Q: An arginine stands out among the mostly nonpolar residues of this site on a polyketide cyclase from Actinomycetes. The binder is a 71-residue helical miniprotein.

Target: MIEVTRTAKAAPERVWALLSDIEKWPALLPTFNQITRLDGTGPIGIGTKFDVRQPGLPKAVYQITDWEPGKLFTWQSQAPGVVTTASHRVEPTADGTRIVLTLDWTGPLARISTLLLGRKARRYVSSEAEHIAQAAEDGEGTD

Starting binder: SDLRERKRRKVEAIKEELALFQLEIYKEAGKRNGVSAETAFIEGLLNPEERRIVKRAVAKAAARIREVLNA

Structure prediction before any mutation:
């Protein structure tokens, strides 16, 4: 299990707006090359699917499994013998927001993914948390 | 219980052994292709013989796990 925590001096609502705008991630996060929504238009919710392309990782389809606006979303990707689960949590603090990102591989073949991809995945999740926090903080001073 | 914990440890050991075996196969595939084991894994660069070897190892590990859980 990878868990990364990053604080931001920005309102939780602004952090959530950036984090939950998943199709904009490739423009914001260097760890994403392309994200394409697969199931048309409408509000994102449980069951929404995305085709996700990241540098140096296998292509994947992620499906929303938990959607709590302003607080948390979780999505999963299925591969033979391995489920990838990633959670994205926003928590208010006295001075702004705490961002909590997790990633976990489960299933009978999860260990080879951990052995071969674990360091890269931790680096990517850390970069995602940092870029979201920085983008949120940058926006606080413009209005 | 102690029995459930011993079975859990045995199952985890079998999974670890399988993962280390797979790692060696991907290292060899990487060498053959001039890339890392990581890249060989991401891009699926096992040849047909290596794929059969991994498939058999996975099936054997699954059978061993079932035996441990049914003991």
């Amino acid at each position: 299990m990878i868990e990364v925590t990053r604080t931001a001096k920005a309102a939780p609502e602004r952090v959530w707006a950036l984090l939950s705008d998943i199709e904009k991630w490739p423009a914001l996060l260097p760890t994403f090359n392309q994200i394409t929504r697969l199931d048309g238009t409408g509000p994102i919710g449980i069951g929404t699917k995305f085709d996700v392309r990241q540098p140096g990782l296998p292509k994947a389809v992620y499906q929303i499994t938990d959607w709590e606006p302003g607080k948390l979303f979780t999505w999963q990707s299925q591969a033979p013998g391995v489920v990838t689960t990633a959670s994205h949590r926003v928590e208010p603090t006295a001075d702004g927001t705490r961002i909590v990102l997790t990633l976990d591989w489960t299933g009978p073949l999860a260990r080879i993914s951990t052995l071969l991809l674990g360091r890269k995945a931790r680096r990517y999740v850390s970069s995602e948390a940092e870029h979201i926090a920085q983008a949120a903080e940058d926006g606080e001073g413009t209005d | 219980s102690d029995l459930r914990e011993r079975k859990r440890r045995k199952v985890e050991a079998i999974k670890e052994e399988l993962a280390l075996f797979q790692l060696e196969i991907y290292k060899e595939a990487g060498k053959r292709n001039g890339v890392s084991a990581e890249t060989a894994f991401i891009e699926g660069l096992l040849n047909p013989e290596e794929r059969r070897i991994v498939k058999r190892a996975v099936a054997k590990a699954a059978a061993r796990i079932r035996e441990v859980l049914n003991a």

How do they meet?

A: All structures and outcomes here are model predictions, untested by experiment. That arginine, the target's Arg111, shares a helical stretch with Ile112, Ser113, Leu116, Leu117 and Lys120, flanked by loops bearing Gly56 to Pro58, Pro108 and Leu109. The binder's first two helices make most of the contacts. Each variant is compared with the baseline, the best design so far.

Q: What comes of changing the binder's glutamate 16 to lysine, leucine 23 to valine and valine 58 to tryptophan?

A: The calculation strongly disfavors this variant and cannot place it reliably. Glu16 originally pairs with the target's Arg111, which lysine could repel. Leu23 and Val58 rest against the target's Leu116 and Leu109, so their altered sizes may matter too.

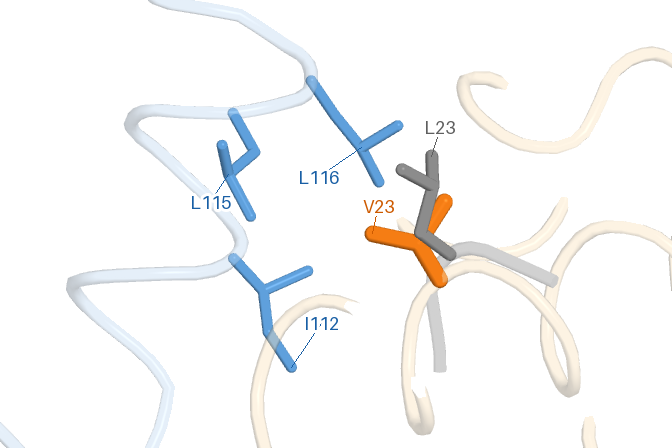
Leucine 23 to valine near Ile112, Leu115 and Leu116, with the old side chain gray, the new one orange and target residues blue. Each close-up shows one of several predicted models, with close polar atoms joined by dashes; the text goes by what most predictions agree on, which may be fewer bonds.

Q: What about glutamine 22 to arginine, leucine 23 to valine and phenylalanine 41 to histidine?

A: This is computed to be very unfavorable, with no dependable binding arrangement. In the baseline, Gln22 meets the target's Ile112, and Phe41 lies across Ile112, Ser113, Leu116 and Leu117. Polar histidine may suit that greasy surface poorly, but the changes cannot be separated.

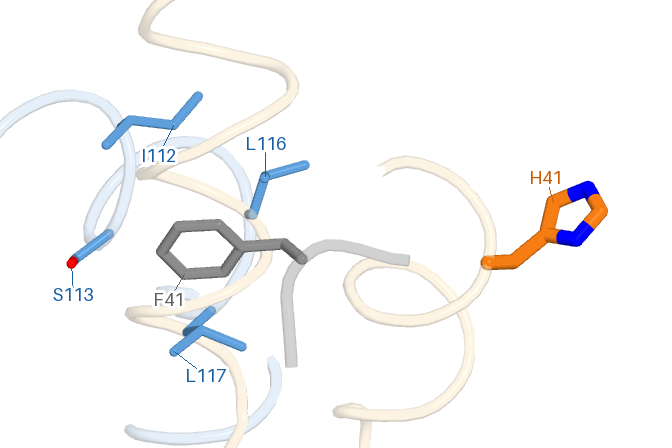
Phenylalanine 41 to histidine, overlaid on the earlier pose, by target Ile112, Ser113, Leu116 and Leu117.

Q: And glutamate 12 to proline, lysine 15 to arginine and glutamate 16 to isoleucine?

A: They are heavily disfavored, leaving the pose uncertain. Both glutamates that form salt bridges with the target's Arg111 disappear, position 15 stays positive beside it, and proline may disrupt the first helix.

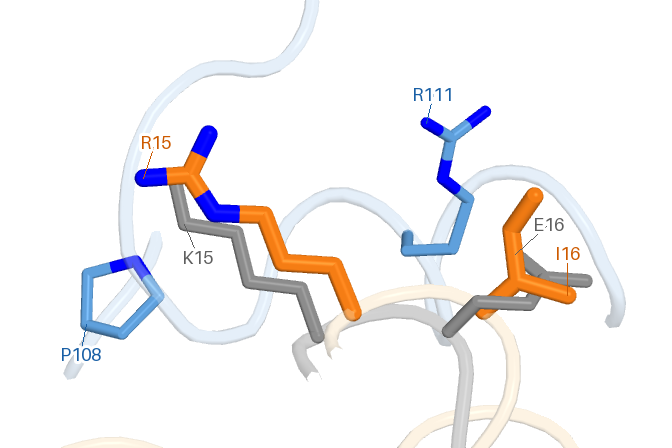
Lysine 15 to arginine and glutamate 16 to isoleucine near target Pro108 and Arg111.

Q: How does glutamine 22 to phenylalanine fare alone?

A: It is computed to be highly unfavorable, and no trustworthy pose emerges. The space Gln22 occupies against the target's Ile112 may be too tight for a rigid ring.

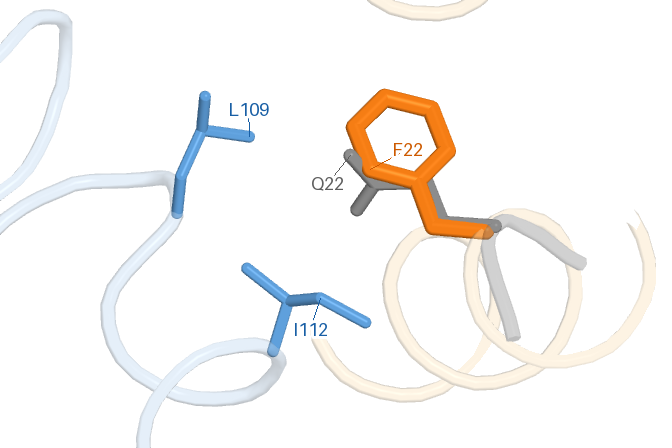
Glutamine 22 to phenylalanine beside target Leu109 and Ile112.

Q: What of leucine 23 to phenylalanine, glutamate 38 to isoleucine and phenylalanine 41 to methionine?

A: The calculation strongly disfavors them and finds no convincing placement. The variant gives up Glu38's salt bridge to the target's Lys120 and reshapes the side chains covering Leu116 and Leu117. Any of these could be responsible.

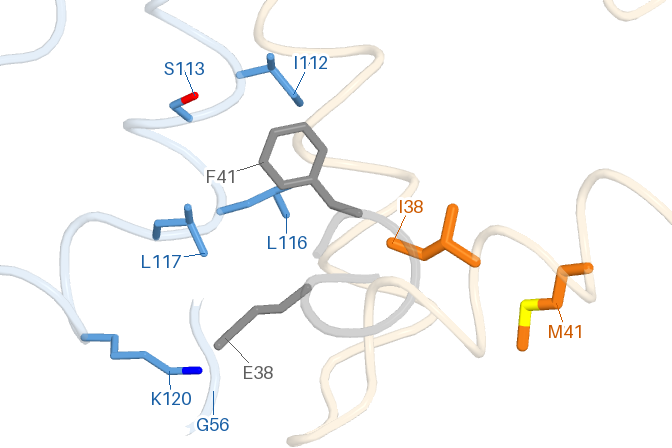
Phenylalanine 41 to methionine and glutamate 38 to isoleucine, overlaid on the earlier pose, near target Leu116, Leu117 and Lys120.

Q: Suppose we change glutamate 16 to aspartate, glutamine 22 to glutamate and glutamate 38 to tyrosine?

A: The result is computed to be about neutral, so the starting design remains the baseline. Asp16 keeps the salt bridge to the target's Arg111, and Glu22 reaches Leu109 as well as Ile112. Tyr38 forfeits the charge pairing with Lys120 but lies against it, Leu116 and Leu117, and hydrogen-bonds to Gly56's backbone. Gains and losses may cancel.

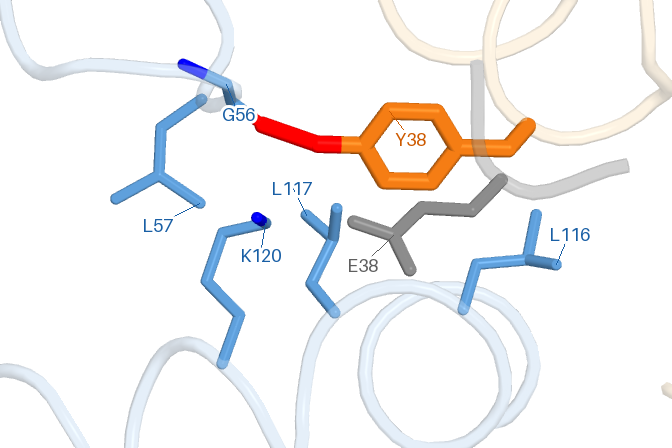
Glutamate 38 to tyrosine among target Gly56, Leu116, Leu117 and Lys120.

Q: And glutamine 22 to valine?

A: It is neither favored nor disfavored, and is not kept. Valine adds the target's Leu109 to the Ile112 contact, and the binder's Val58 reaches Pro108, without evident benefit.

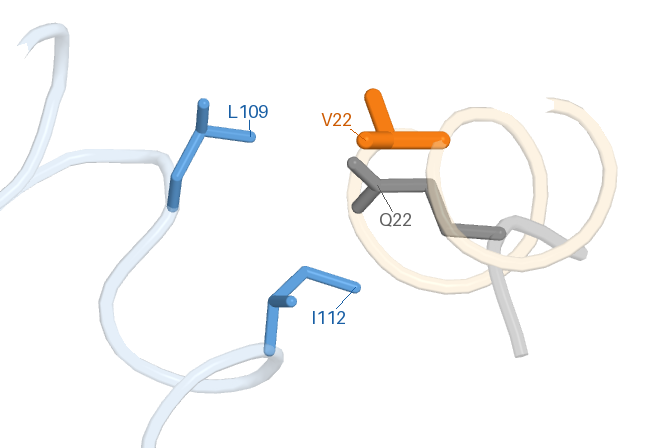
Glutamine 22 to valine beside target Leu109 and Ile112.

Q: What does isoleucine 42 to valine do?

A: It is favored by the calculation and enters the baseline. Ile42, on the second helix, touches the target's Pro58 and Leu117, whereas valine leaves Leu117 and settles against Gly56, Leu57 and Pro58. Being smaller, it may let that loop sit closer.

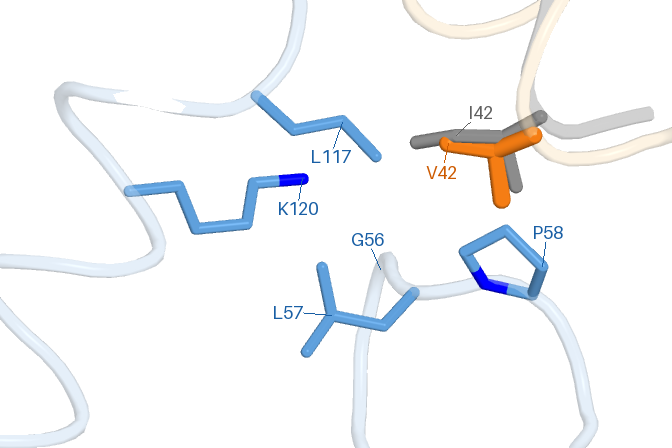
Isoleucine 42 to valine near target Gly56, Leu57, Pro58 and Leu117.

Q: What about glutamate 12 to aspartate, lysine 15 to leucine and alanine 62 to glutamine?

A: Together they are computed to be favorable, and all are carried forward. Asp12 retains the salt bridge to the target's Arg111. Lys15 only grazes that arginine, while Leu15 nestles against it and Pro108. On the third helix, Gln62 brushes Pro108, where alanine has no steady contact. Trading a like charge for nonpolar contact plausibly helps, but no change is isolated.

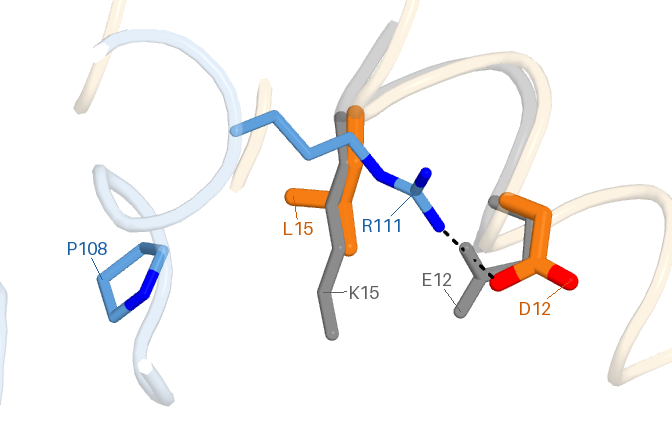
Lysine 15 to leucine and glutamate 12 to aspartate by target Pro108 and Arg111.

Q: How about leucine 20 to tryptophan, glutamine 22 to tyrosine and phenylalanine 41 to isoleucine?

A: These are strongly disfavored, with the binder's position unresolved. Large rings replace Leu20, which skims the target's Leu115, and Gln22 beside Ile112, while Phe41's broad face is lost. Crowding, lost coverage or both could be involved.

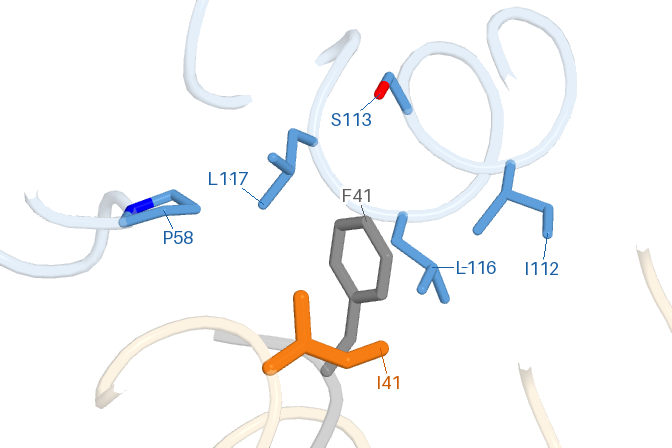
Phenylalanine 41 to isoleucine near target Ile112, Ser113, Leu116 and Leu117.

Q: What does glutamine 22 to valine do on the present baseline?

A: Here the calculation favors it, and it is kept. Valine again meets the target's Leu109 and Ile112, but now the binder's Leu18 also gains Pro108 and Leu109, and Ala19 gains Ile112. The intervening changes may allow the first helix to seat more snugly, so a neutral change can be worth revisiting.

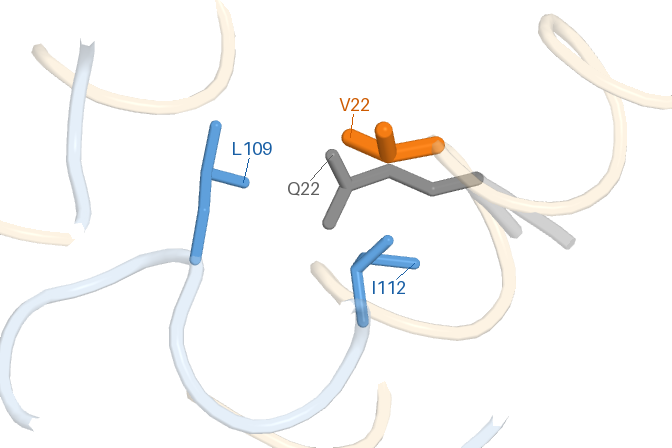
Glutamine 22 to valine against target Leu109 and Ile112.

Q: And glutamate 38 to tyrosine by itself?

A: It is computed to be very unfavorable. Tyrosine contacts the target's Pro58, Leu116 and Leu117 but loses the Lys120 salt bridge. The binder's Leu15 leaves Arg111, although Glu16 pairs with it. The Gly56 hydrogen bond of the earlier, neutral tyrosine variant is absent, so the lost bridge may go uncompensated here.

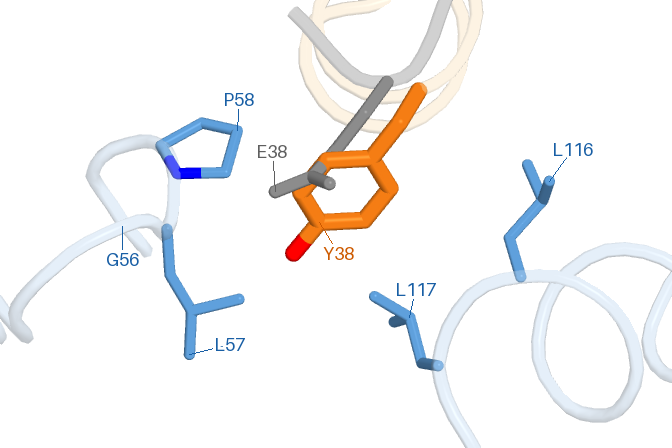
Glutamate 38 to tyrosine, with the old binder overlaid on the new pose, near target Pro58, Leu116 and Leu117.

Q: What happens with valine 42 to serine?

A: The calculation disfavors it. Serine keeps the target's Leu57 and Pro58 but loses Gly56. It is probably too small and polar for a spot where isoleucine seems a little large.

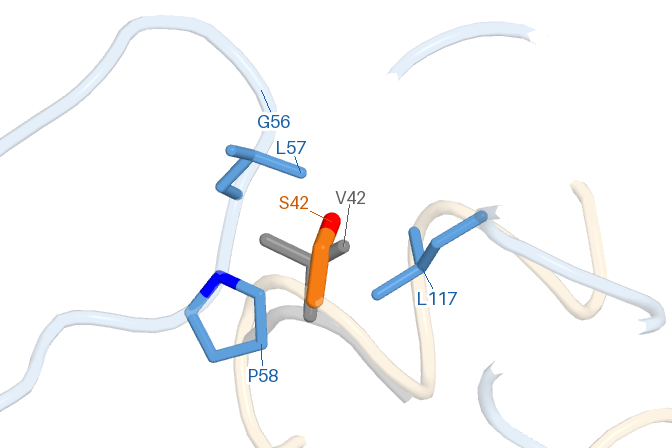
Valine 42 to serine by target Gly56, Leu57 and Pro58.

Q: And leucine 18 to tryptophan?

A: That is strongly disfavored. Tryptophan keeps leucine's contacts with the target's Pro108 and Leu109 and adds Ile112, but its binder neighbors suffer: Leu15 loses Pro108, Ala19 loses Ile112 and Val22 loses Leu109. The ring may prop the helix away.

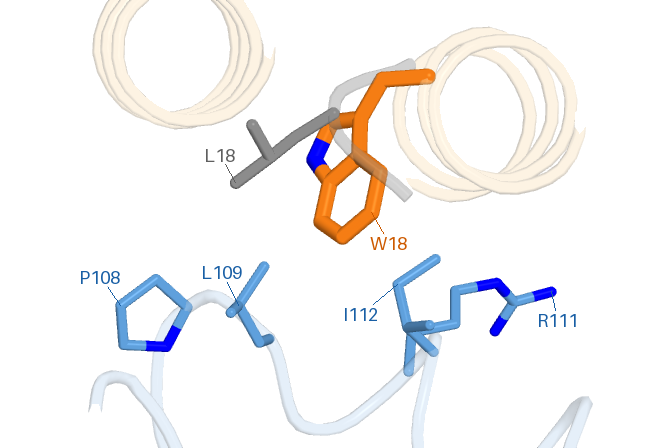
Leucine 18 to tryptophan near target Pro108, Leu109 and Ile112.

Q: What of valine 22 to phenylalanine, alanine 37 to glycine and phenylalanine 41 to glutamine?

A: The combination is computed to be highly unfavorable and yields no reliable pose. A ring again faces the target's Leu109 and Ile112, and a polar group replaces Phe41 on the nonpolar patch. Ala37 only brushes Leu116, but glycine may loosen the second helix. Their shares are unknown.

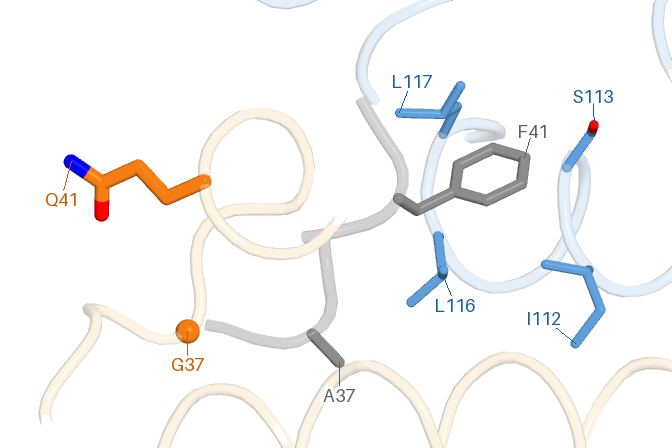
Phenylalanine 41 to glutamine and alanine 37 to glycine, overlaid on the earlier pose, near target Ile112, Leu116 and Leu117.

Q: How does leucine 18 to phenylalanine fare?

A: It is heavily disfavored by the calculation. The ring loses the target's Pro108 and scarcely reaches Leu109, even as the binder's Glu16 gains a salt bridge to Arg111. With the tryptophan result, this suggests leucine's shape matters more than hydrophobic bulk.

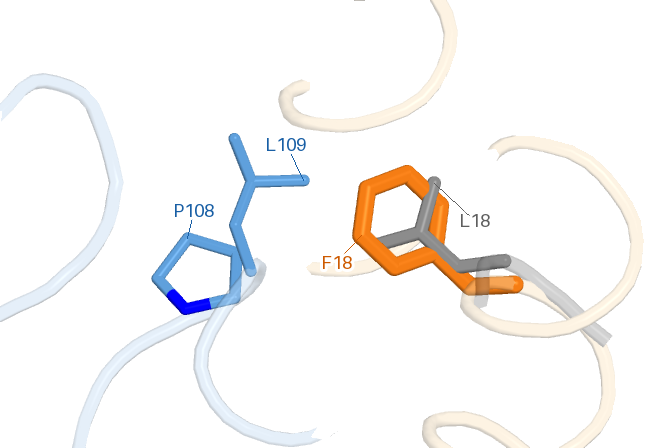
Leucine 18 to phenylalanine beside target Pro108 and Leu109.

Q: And leucine 23 to glutamine?

A: It is computed to be unfavorable. Position 23 shifts from the target's Leu116 to Ile112, which the binder's Ala19 no longer contacts. An amide is probably a poor substitute for leucine against leucine.

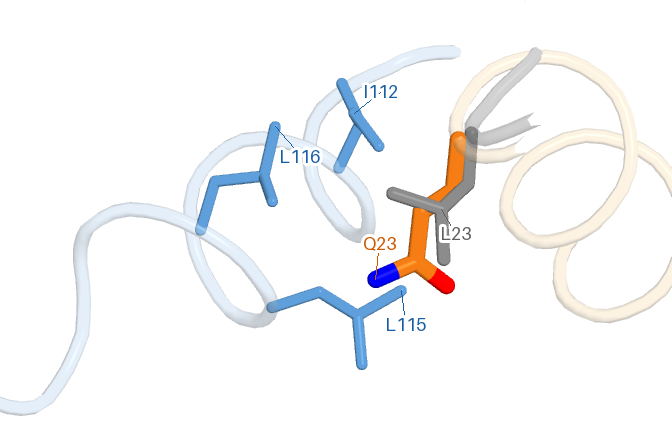
Leucine 23 to glutamine near target Ile112, Leu115 and Leu116.

Q: Which design is best overall?

A: The baseline carrying Asp12, Leu15, Val22, Val42 and Gln62. The calculation strongly favors it over the start, and its interface is predicted with confidence.

Final binder: SDLRERKRRKVDAILEELALFVLEIYKEAGKRNGVSAETAFVEGLLNPEERRIVKRAVAKAQARIREVLNA

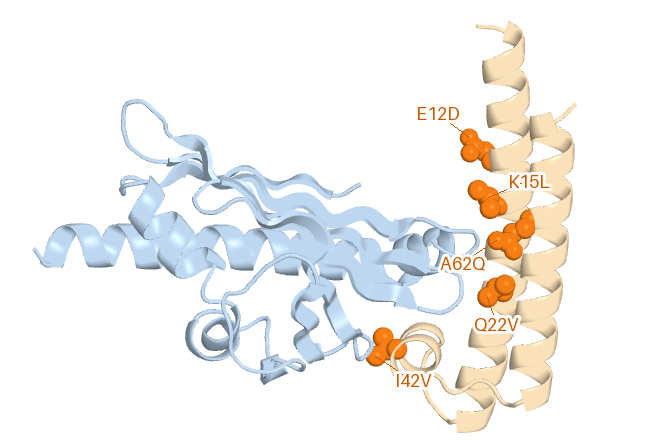
The final complex, with the target pale blue, the binder pale orange and the changed side chains as orange spheres.

Q: What does this target want from a binder?

A: The predictions favor a close-fitting nonpolar face with acidic residues at its edges: Asp12 for the target's Arg111 and Glu38 for its Lys120. On the first helix, they favor modest aliphatic side chains, with Leu15, Leu18, Ala19 and Val22 covering the target's Pro108, Leu109, Arg111 and Ile112, and Leu23 meeting Leu116. On the second, Val42 suits the target loop from Gly56 to Pro58, and Phe41 spans Ile112, Ser113, Leu116 and Leu117. Every variant replacing Phe41 is disfavored, though always alongside other changes. The binder's Val58 and Gln62 add contact around the target's Pro108.

The predictions argue against aromatic rings at binder positions 18 and 22, polar replacements at 23 and 42, and giving up the Lys120 salt bridge without compensation.